The target was a PepSY domain-containing protein from Hyphomicrobium sp., or possibly one domain of it: MPIHVSEAQAAEEAAVIAAQIRKQGFVCDRPLRAEAERERSKPNEAVWVLKCQNATYRVRLIPKRAADVERID

The starting binder was an antibody Fv: VH: QVQLQQSGAELMNPGASVKISCKSTGYSSNYNPIEWVKQRPGHGLEWMGEILPGLNLINHNEKFKGKAIFTADASSNTAYMELSSLTSEDSAVYYCARDSEEVYFASAYWGQGTLVTVSA VL: DVLMTQTPLSLPVSLGDQASISCRSSQTVYYKNVKNYLEWYLQKPGQSPKLLIYKISNRASGVPDRVSGSGSGTDFTLKISRVEAEDLGVYYCFQINRNSLTFGGGTKLEIK

The two are predicted to dock like this:
Amino acid sequence: MPIHVSEAQAAEEAAVIAAQIRKQGFVCDRPLRAEAERERSKPNEAVWVLKCQNATYRVRLIPKRAADVERID
Amino acid sequence: QVQLQQSGAELMNPGASVKISCKSTGYSSNYNPIEWVKQRPGHGLEWMGEILPGLNLINHNEKFKGKAIFTADASSNTAYMELSSLTSEDSAVYYCARDSEEVYFASAYWGQGTLVTVSA
Amino acid sequence: DVLMTQTPLSLPVSLGDQASISCRSSQTVYYKNVKNYLEWYLQKPGQSPKLLIYKISNRASGVPDRVSGSGSGTDFTLKISRVEAEDLGVYYCFQINRNSLTFGGGTKLEIK
């Protein structure tokens, strides 16, 4: 049970982050997973590593702002 | 066809708390933030803060940190703002607003507003 | 925080006049290599605000060509080339940068 919830939650997080970067013109063929980088994050700025089929991105999110997006692979 | 429907007007005693809801219909994504805006009678608009429901990522106007709490329920497509320790300064109309899918970073959809009145 | 100074506070006009509303920010309006995060809203009495202009100069859907936005850096302008009755109300500018989101104080466009 916990593993299924964790996988579903991870897929949802990846989908949310992919939707954001796609609106900014970045290519994400298929979002596979996202991992929070807590050491790089602030309370109001979330840093994620998003793995897509085609690329891996570091994404710094603030609501209602364009995310900072860096391809890292 | 997108609609943001807010909960009804509230008459509150000082020191109480109130929770305002904002339900999105025709808007099917947890991927866009919800903004909260205050307008006191005879005053302009004041941005209070925002939430990105899919990640539960919250950003406050520092002025309202500790006054307003933002939450969201993805299953009901409803966002909430709770105001605590109410005073007469909290008497206002409160709006929720959201980006359109076409006009990213701009609040194209607005709720009808919720009047909160805090009695003396 | 970024301060937004909006002038004039009240702008009386006759129908058919040109109208110009100014918004000045205390800091340059930026968000990570995007310089165009300034918006304009119109609020009529008893109504919710309505988006008119986003990213300085882009008209929202349904906004007529007589309404235009311009500016850069710290100085921004909303212009209405021929004021009609539907244009009356209170106009707000709104800036978005990395650290803050701020409305201007508002400009009431009203009949002389």

Numbering runs sequentially along each chain. Antibody residues are labeled heavy or light, and all others belong to the target. The structures and binding outcomes here were all computed, and none was measured.

The site combined a helix carrying V16, Q20 and K23, a loop from L61 to A66, a second loop from N44 to A46, and the strand residues W48, R60 and D68. In the starting model, heavy Y31 and heavy L55 lay against the helix, while both chains gathered around K64 and R65. Each mutant was built from and compared with the best design so far, called the parent sequence.

Heavy N32Y, in CDR-H1, was predicted to strengthen binding and became the parent sequence. The asparagine had hydrogen-bonded to K23 on the helix, whereas the tyrosine only grazed it, and light Y31 lost its packing against I62. These contacts did not explain the gain.

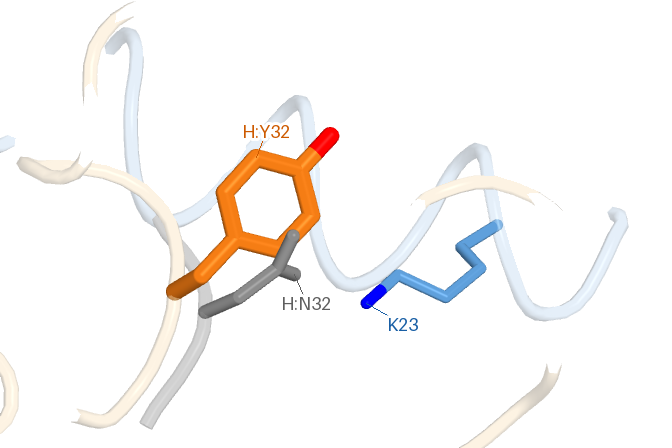
Heavy N32Y beside target K23, with the old side chain in gray, the new one in orange and the target in blue. Here and below, any dashes link polar atoms that lie close in one sampled model; the text goes by what most predictions agree on, which may be fewer bonds.

Heavy L52I, in CDR-H2, was a large predicted loss. The leucine had rested on V16, and the mutant could not be placed on the target with confidence. Isoleucine is similarly hydrophobic but branches closer to the backbone, so shape may have been the problem.

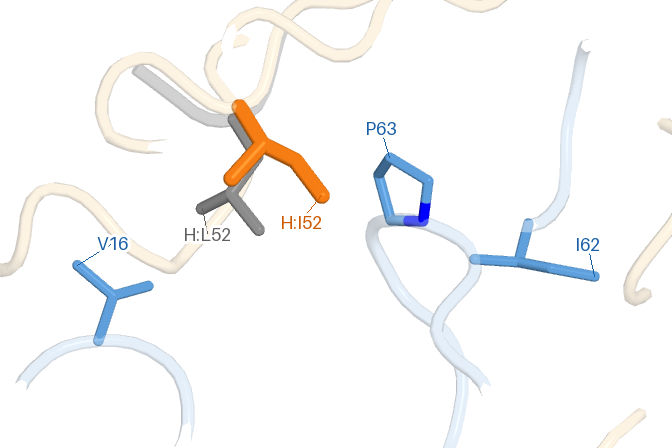
Heavy L52I laid onto the parent's pose, with target V16, I62 and P63.

Heavy E35R + heavy S107V + light Y37I + light L101N was strongly disfavored by the calculation. Heavy E35 had packed against K64 and heavy S107 had hydrogen-bonded to it. Now an arginine put positive charge beside that lysine, and the valine offered it no bond, both plausible costs. Light I37 touched the loop only lightly, as the tyrosine had, and light N101 traded packing on K64 and R65 for a hydrogen bond to N44. The pose also shifted, and no single swap could be blamed.

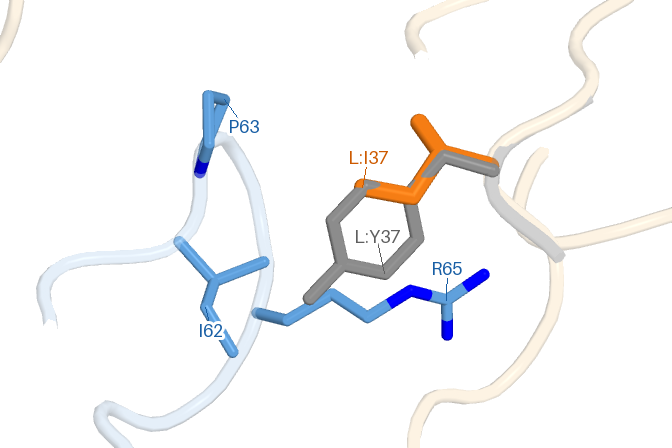
Light Y37I with target I62, P63 and R65, the old binder laid onto the new pose.

On its own, heavy S107I in CDR-H3 was expected to hurt. The serine's hydrogen bond to K64 gave way to nonpolar packing, and heavy P33 and heavy E35 lost contact with the lysine, although heavy D99 now packed against it. A small hydroxyl probably suited the lysine's charged tip better than a bulky hydrocarbon did.

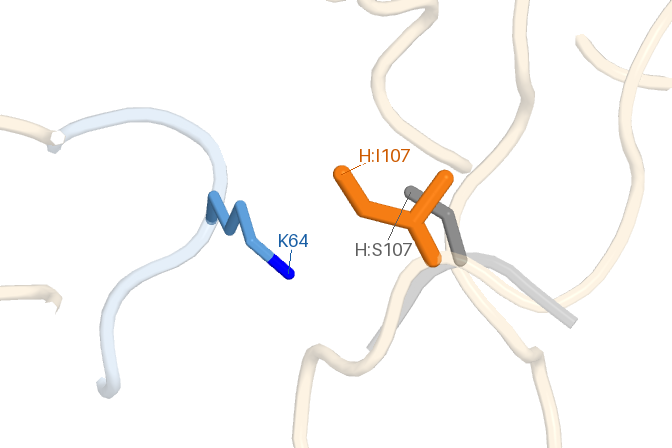
Heavy S107I next to target K64.

Light K32H, in CDR-L1, left predicted binding about the same and was not kept. Histidine still lay against D68 but lacked the lysine's salt bridge. Elsewhere, heavy-chain contacts with the two loops were both gained and lost, so the bridge was either worth little or compensated for.

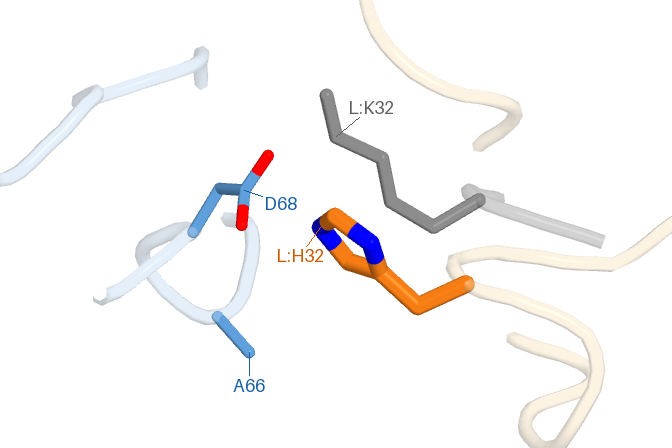
Light K32H with target A66 and D68.

The calculation favored heavy F105Y, in CDR-H3, and it joined heavy N32Y in the parent sequence. Tyrosine kept the phenylalanine's packing along K64, R65 and A66 and its backbone hydrogen bond to K64. It also hydrogen-bonded to Q20, which the old ring had merely leaned on. The added hydroxyl probably helped by tying the helix to a ring already seated on the loop, though other contacts moved too, including a new backbone bond from heavy H60 to N44 and a lost salt bridge from heavy E50 to R65.

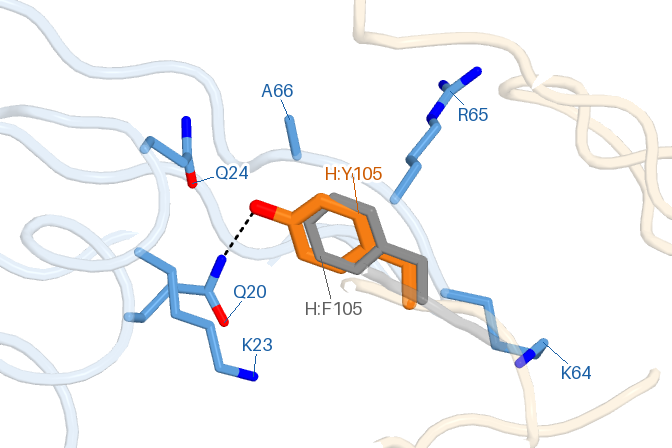
Heavy F105Y among target Q20, K23, Q24, K64, R65 and A66.

Heavy L52M + heavy L57Y + heavy Y104R + light R98E was expected to be a much weaker binder. Heavy M52 stayed on V16, heavy Y57 kept A46 but lost L61, and heavy R104 brushed K23 where the tyrosine had lacked a stable partner. Light E98 gave up the arginine's salt bridges to E45 and D68, and the pose moved. An acid may have been unwelcome near those two acids, but this mutant did not isolate that effect.

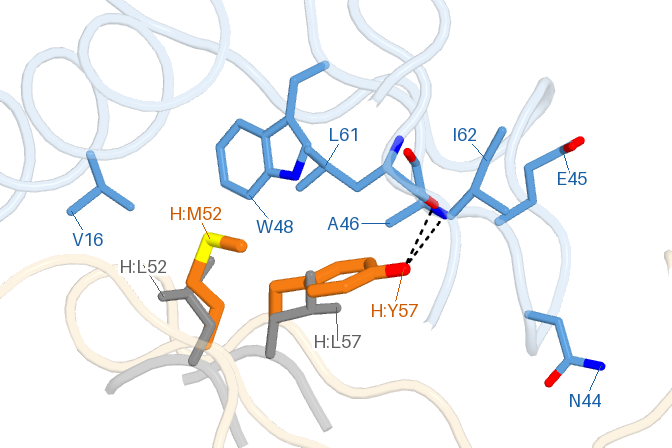
Heavy L57Y and heavy L52M with target V16, N44, E45, A46, W48, L61 and I62.

Heavy L55T + heavy I58V + heavy Y105E + light L101W was predicted to weaken binding sharply. No reliable pose emerged, so only the old contacts offered clues. Heavy L55 had covered E13, V16, I17 and W48, heavy Y105 had spanned helix and loop, and light L101 had sat against P63 and K64, while heavy I58 had no lasting contact. Changing three packing residues at once was probably too disruptive.

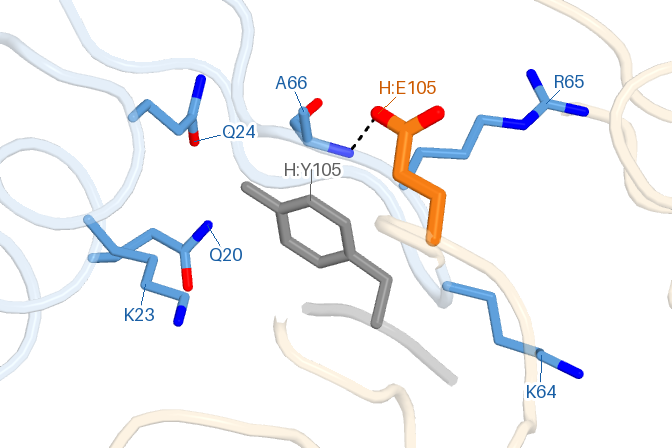
Heavy Y105E with target Q20, K23, Q24, K64, R65 and A66.

Light R98G, in CDR-L3, was a predicted loss. Removing the arginine relieved a close approach to the positive R60, but it also removed the salt bridges to E45 and D68, leaving glycine to skim I62 and P63. Heavy Y105 lost its bond to Q20 as well. In this parent, the arginine seemed to contribute more than it cost.

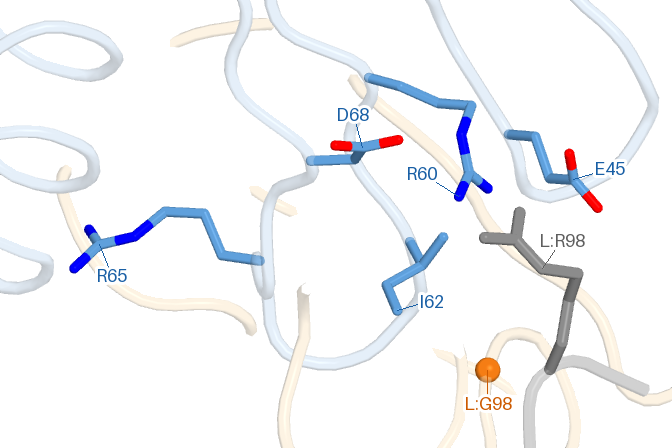
Light R98G with target E45, R60, I62, R65 and D68.

Heavy L52R made little difference to the prediction, so the leucine stayed. Arginine preserved the packing on V16 and added a hydrogen bond to Q20, whose benefit may have been offset by partly burying a charge. Its contrast with isoleucine suggested that this position cared more about shape near the backbone than about a nonpolar tip.

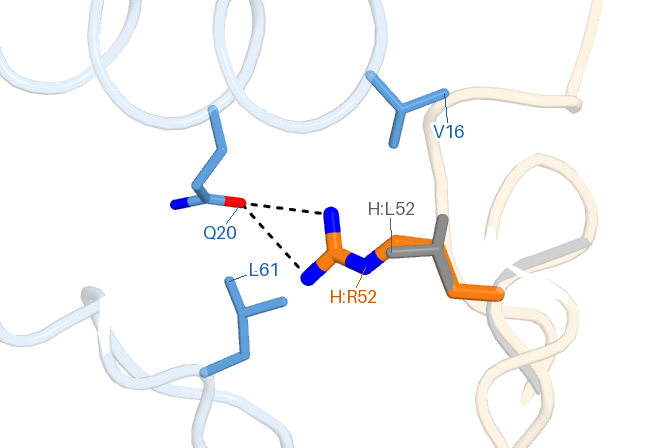
Heavy L52R with target V16, Q20 and L61.

Heavy E50I + heavy N59V + heavy Y104P + light N36R was expected to hurt badly. Direct contacts changed little: heavy I50 kept P63 and added K64, heavy V59 kept N44 and P63, heavy P104 just reached K23, and light R36, like the asparagine, had no stable partner. Although some polar contacts appeared elsewhere, the bonds from heavy Y105 to Q20 and heavy H60 to N44 disappeared. The proline might have distorted CDR-H3, but the cause remained unresolved.

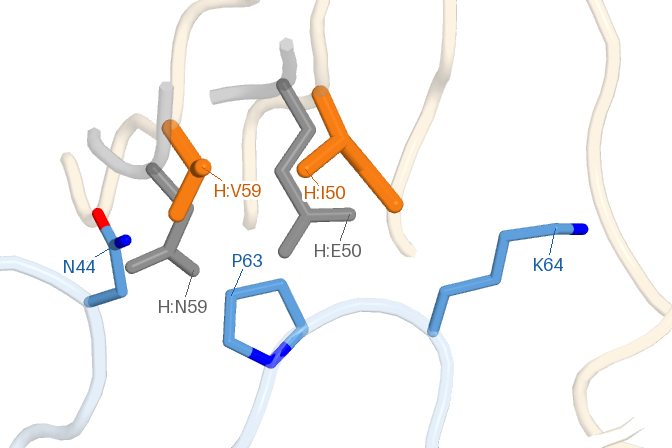
Heavy N59V and heavy E50I with target N44, P63 and K64.

Heavy L57N + light Y37N + light I96S + light R98G was expected to be a stronger binder, and all four swaps entered the parent sequence. Heavy N57 loosened the leucine's contacts with A46 and L61, and light G98 again gave up the salt bridges. Around R65, however, light N37 maintained the tyrosine's packing, light S96 replaced the isoleucine's packing with a backbone hydrogen bond, and the unchanged light V34 gained both packing and a backbone bond.

Smaller side chains may have let the light-chain loops settle around R65, though the credit belonged to the set. Notably, a swap disfavored alone, light R98G, was part of a predicted gain in this company.

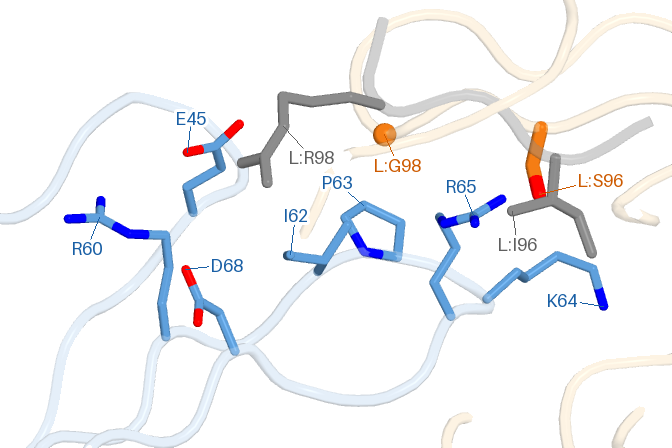
Light R98G and light I96S with target E45, R60, I62, P63, K64, R65 and D68.

Heavy I58V, in CDR-H2, came out about even in the calculation and was not carried forward. Both residues only brushed N44, so trimming a methyl group changed little at this edge of the interface, although light V34 lost its backbone bond to R65.

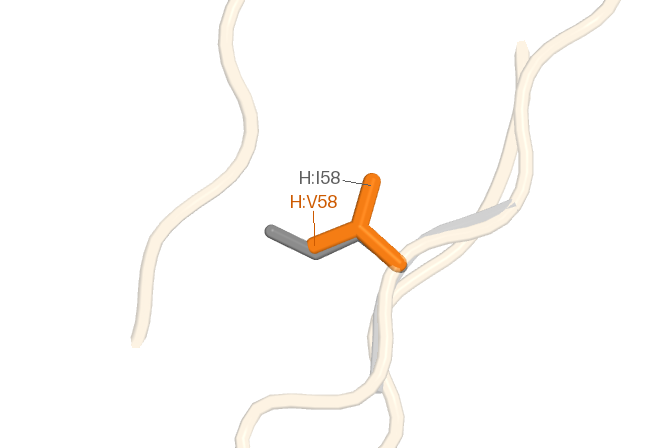
Heavy I58V, with no target residue close enough to be drawn.

Heavy Y31G was predicted to weaken binding. This CDR-H1 tyrosine had lain across V16 and A19, while glycine scarcely reached V16, and heavy L55 lost its contact with that valine too. The ring had probably been useful as a cover for the helix's nonpolar face.

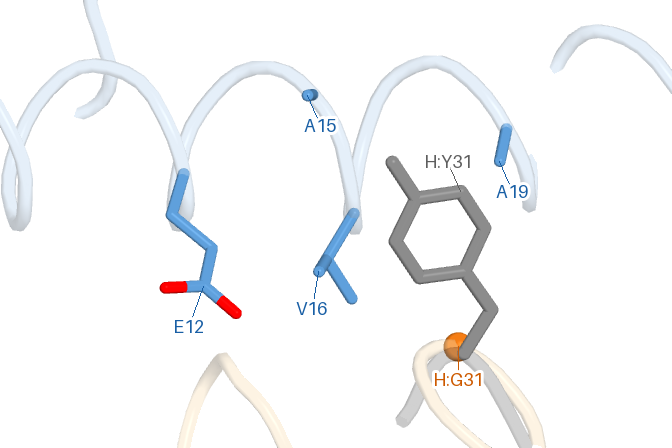
Heavy Y31G with target E12, A15, V16 and A19.

For heavy N30D + heavy Y31T + heavy L52I + heavy N57Y, the predicted loss was large. Heavy D30 lost the asparagine's faint contacts with E12 and V16, and heavy T31 and heavy I52 only grazed V16, where their predecessors had packed. Heavy Y57 gained packing on A46 and a hydrogen bond to its backbone, evidently not enough to compensate. A looser hold on the helix fit the earlier single swaps at heavy positions 31 and 52.

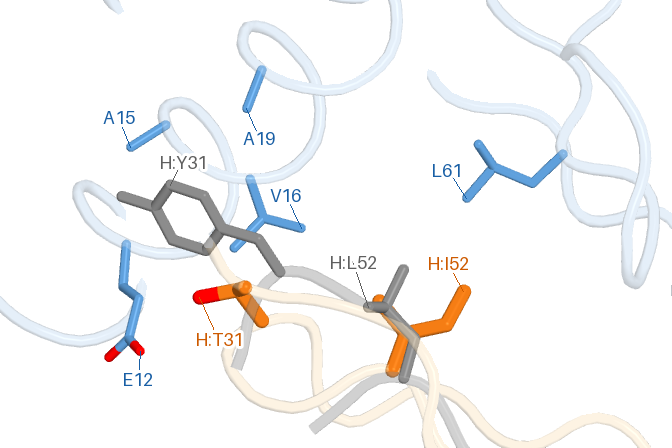
Heavy Y31T and heavy L52I with target E12, A15, V16, A19 and L61.

Light S96D, in CDR-L3, was heavily disfavored by the calculation. Aspartate kept the serine's backbone bond to R65 and even added a salt bridge to it, but light V34 lost its bond to R65 and light L101 came off P63. These changes hardly explained so large a drop. One possibility was that removing water from a carboxylate in this crowded spot cost more than the salt bridge returned.

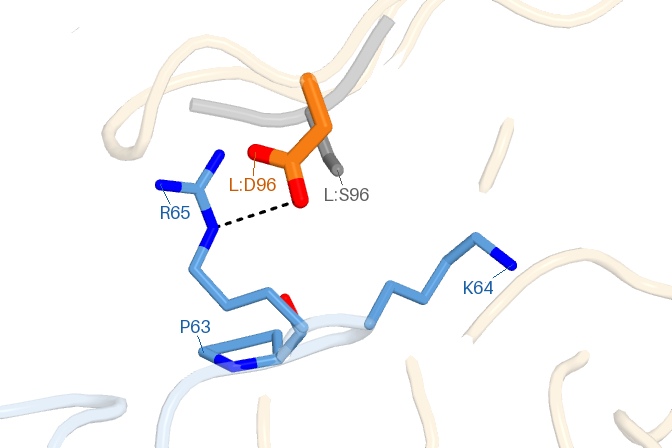
Light S96D with target P63, K64 and R65.

The best design overall carried heavy N32Y + heavy L57N + heavy F105Y + light Y37N + light I96S + light R98G. It had a confidently modelled interface and was expected to be a much stronger binder than the start.

Its sequence was: VH: QVQLQQSGAELMNPGASVKISCKSTGYSSNYYPIEWVKQRPGHGLEWMGEILPGLNNINHNEKFKGKAIFTADASSNTAYMELSSLTSEDSAVYYCARDSEEVYYASAYWGQGTLVTVSA VL: DVLMTQTPLSLPVSLGDQASISCRSSQTVYYKNVKNNLEWYLQKPGQSPKLLIYKISNRASGVPDRVSGSGSGTDFTLKISRVEAEDLGVYYCFQSNGNSLTFGGGTKLEIK

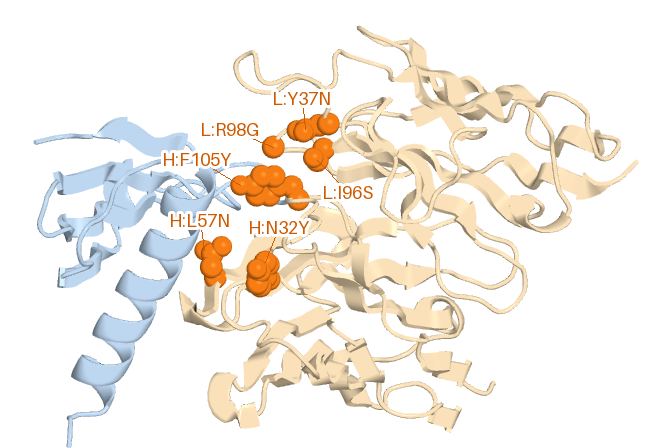
The final complex, with the target in pale blue, the binder in pale orange and the side chains that differ from the start as orange spheres.

The predictions favored a binder that held both the helix and the L61 to A66 loop. On the helix, that meant covering the patch around V16 with a tyrosine at heavy 31 and leucines at heavy 52 and 55, although arginine was tolerated at heavy 52 and heavy 55 was never changed alone. Tyrosine was preferred at heavy 105, where it packed on the loop and bonded to Q20, and at heavy 32 for reasons that stayed unclear.

On the loop, the favored design placed a small hydrogen-bonding serine at heavy 107 beside K64, along with heavy E35, light F94 and light L101. It held R65 through packing and backbone bonds, with small residues at light 37, 96 and 98 that were adopted together with heavy N57.

The calculations argued against isoleucine at heavy 52 or 107, stripping the ring from heavy 31, removing light R98 without the accompanying swaps, and probably placing positive charge beside K64. They also cautioned against matching charges by eye, since aspartate at light 96 formed a salt bridge with R65 and was still a large predicted loss.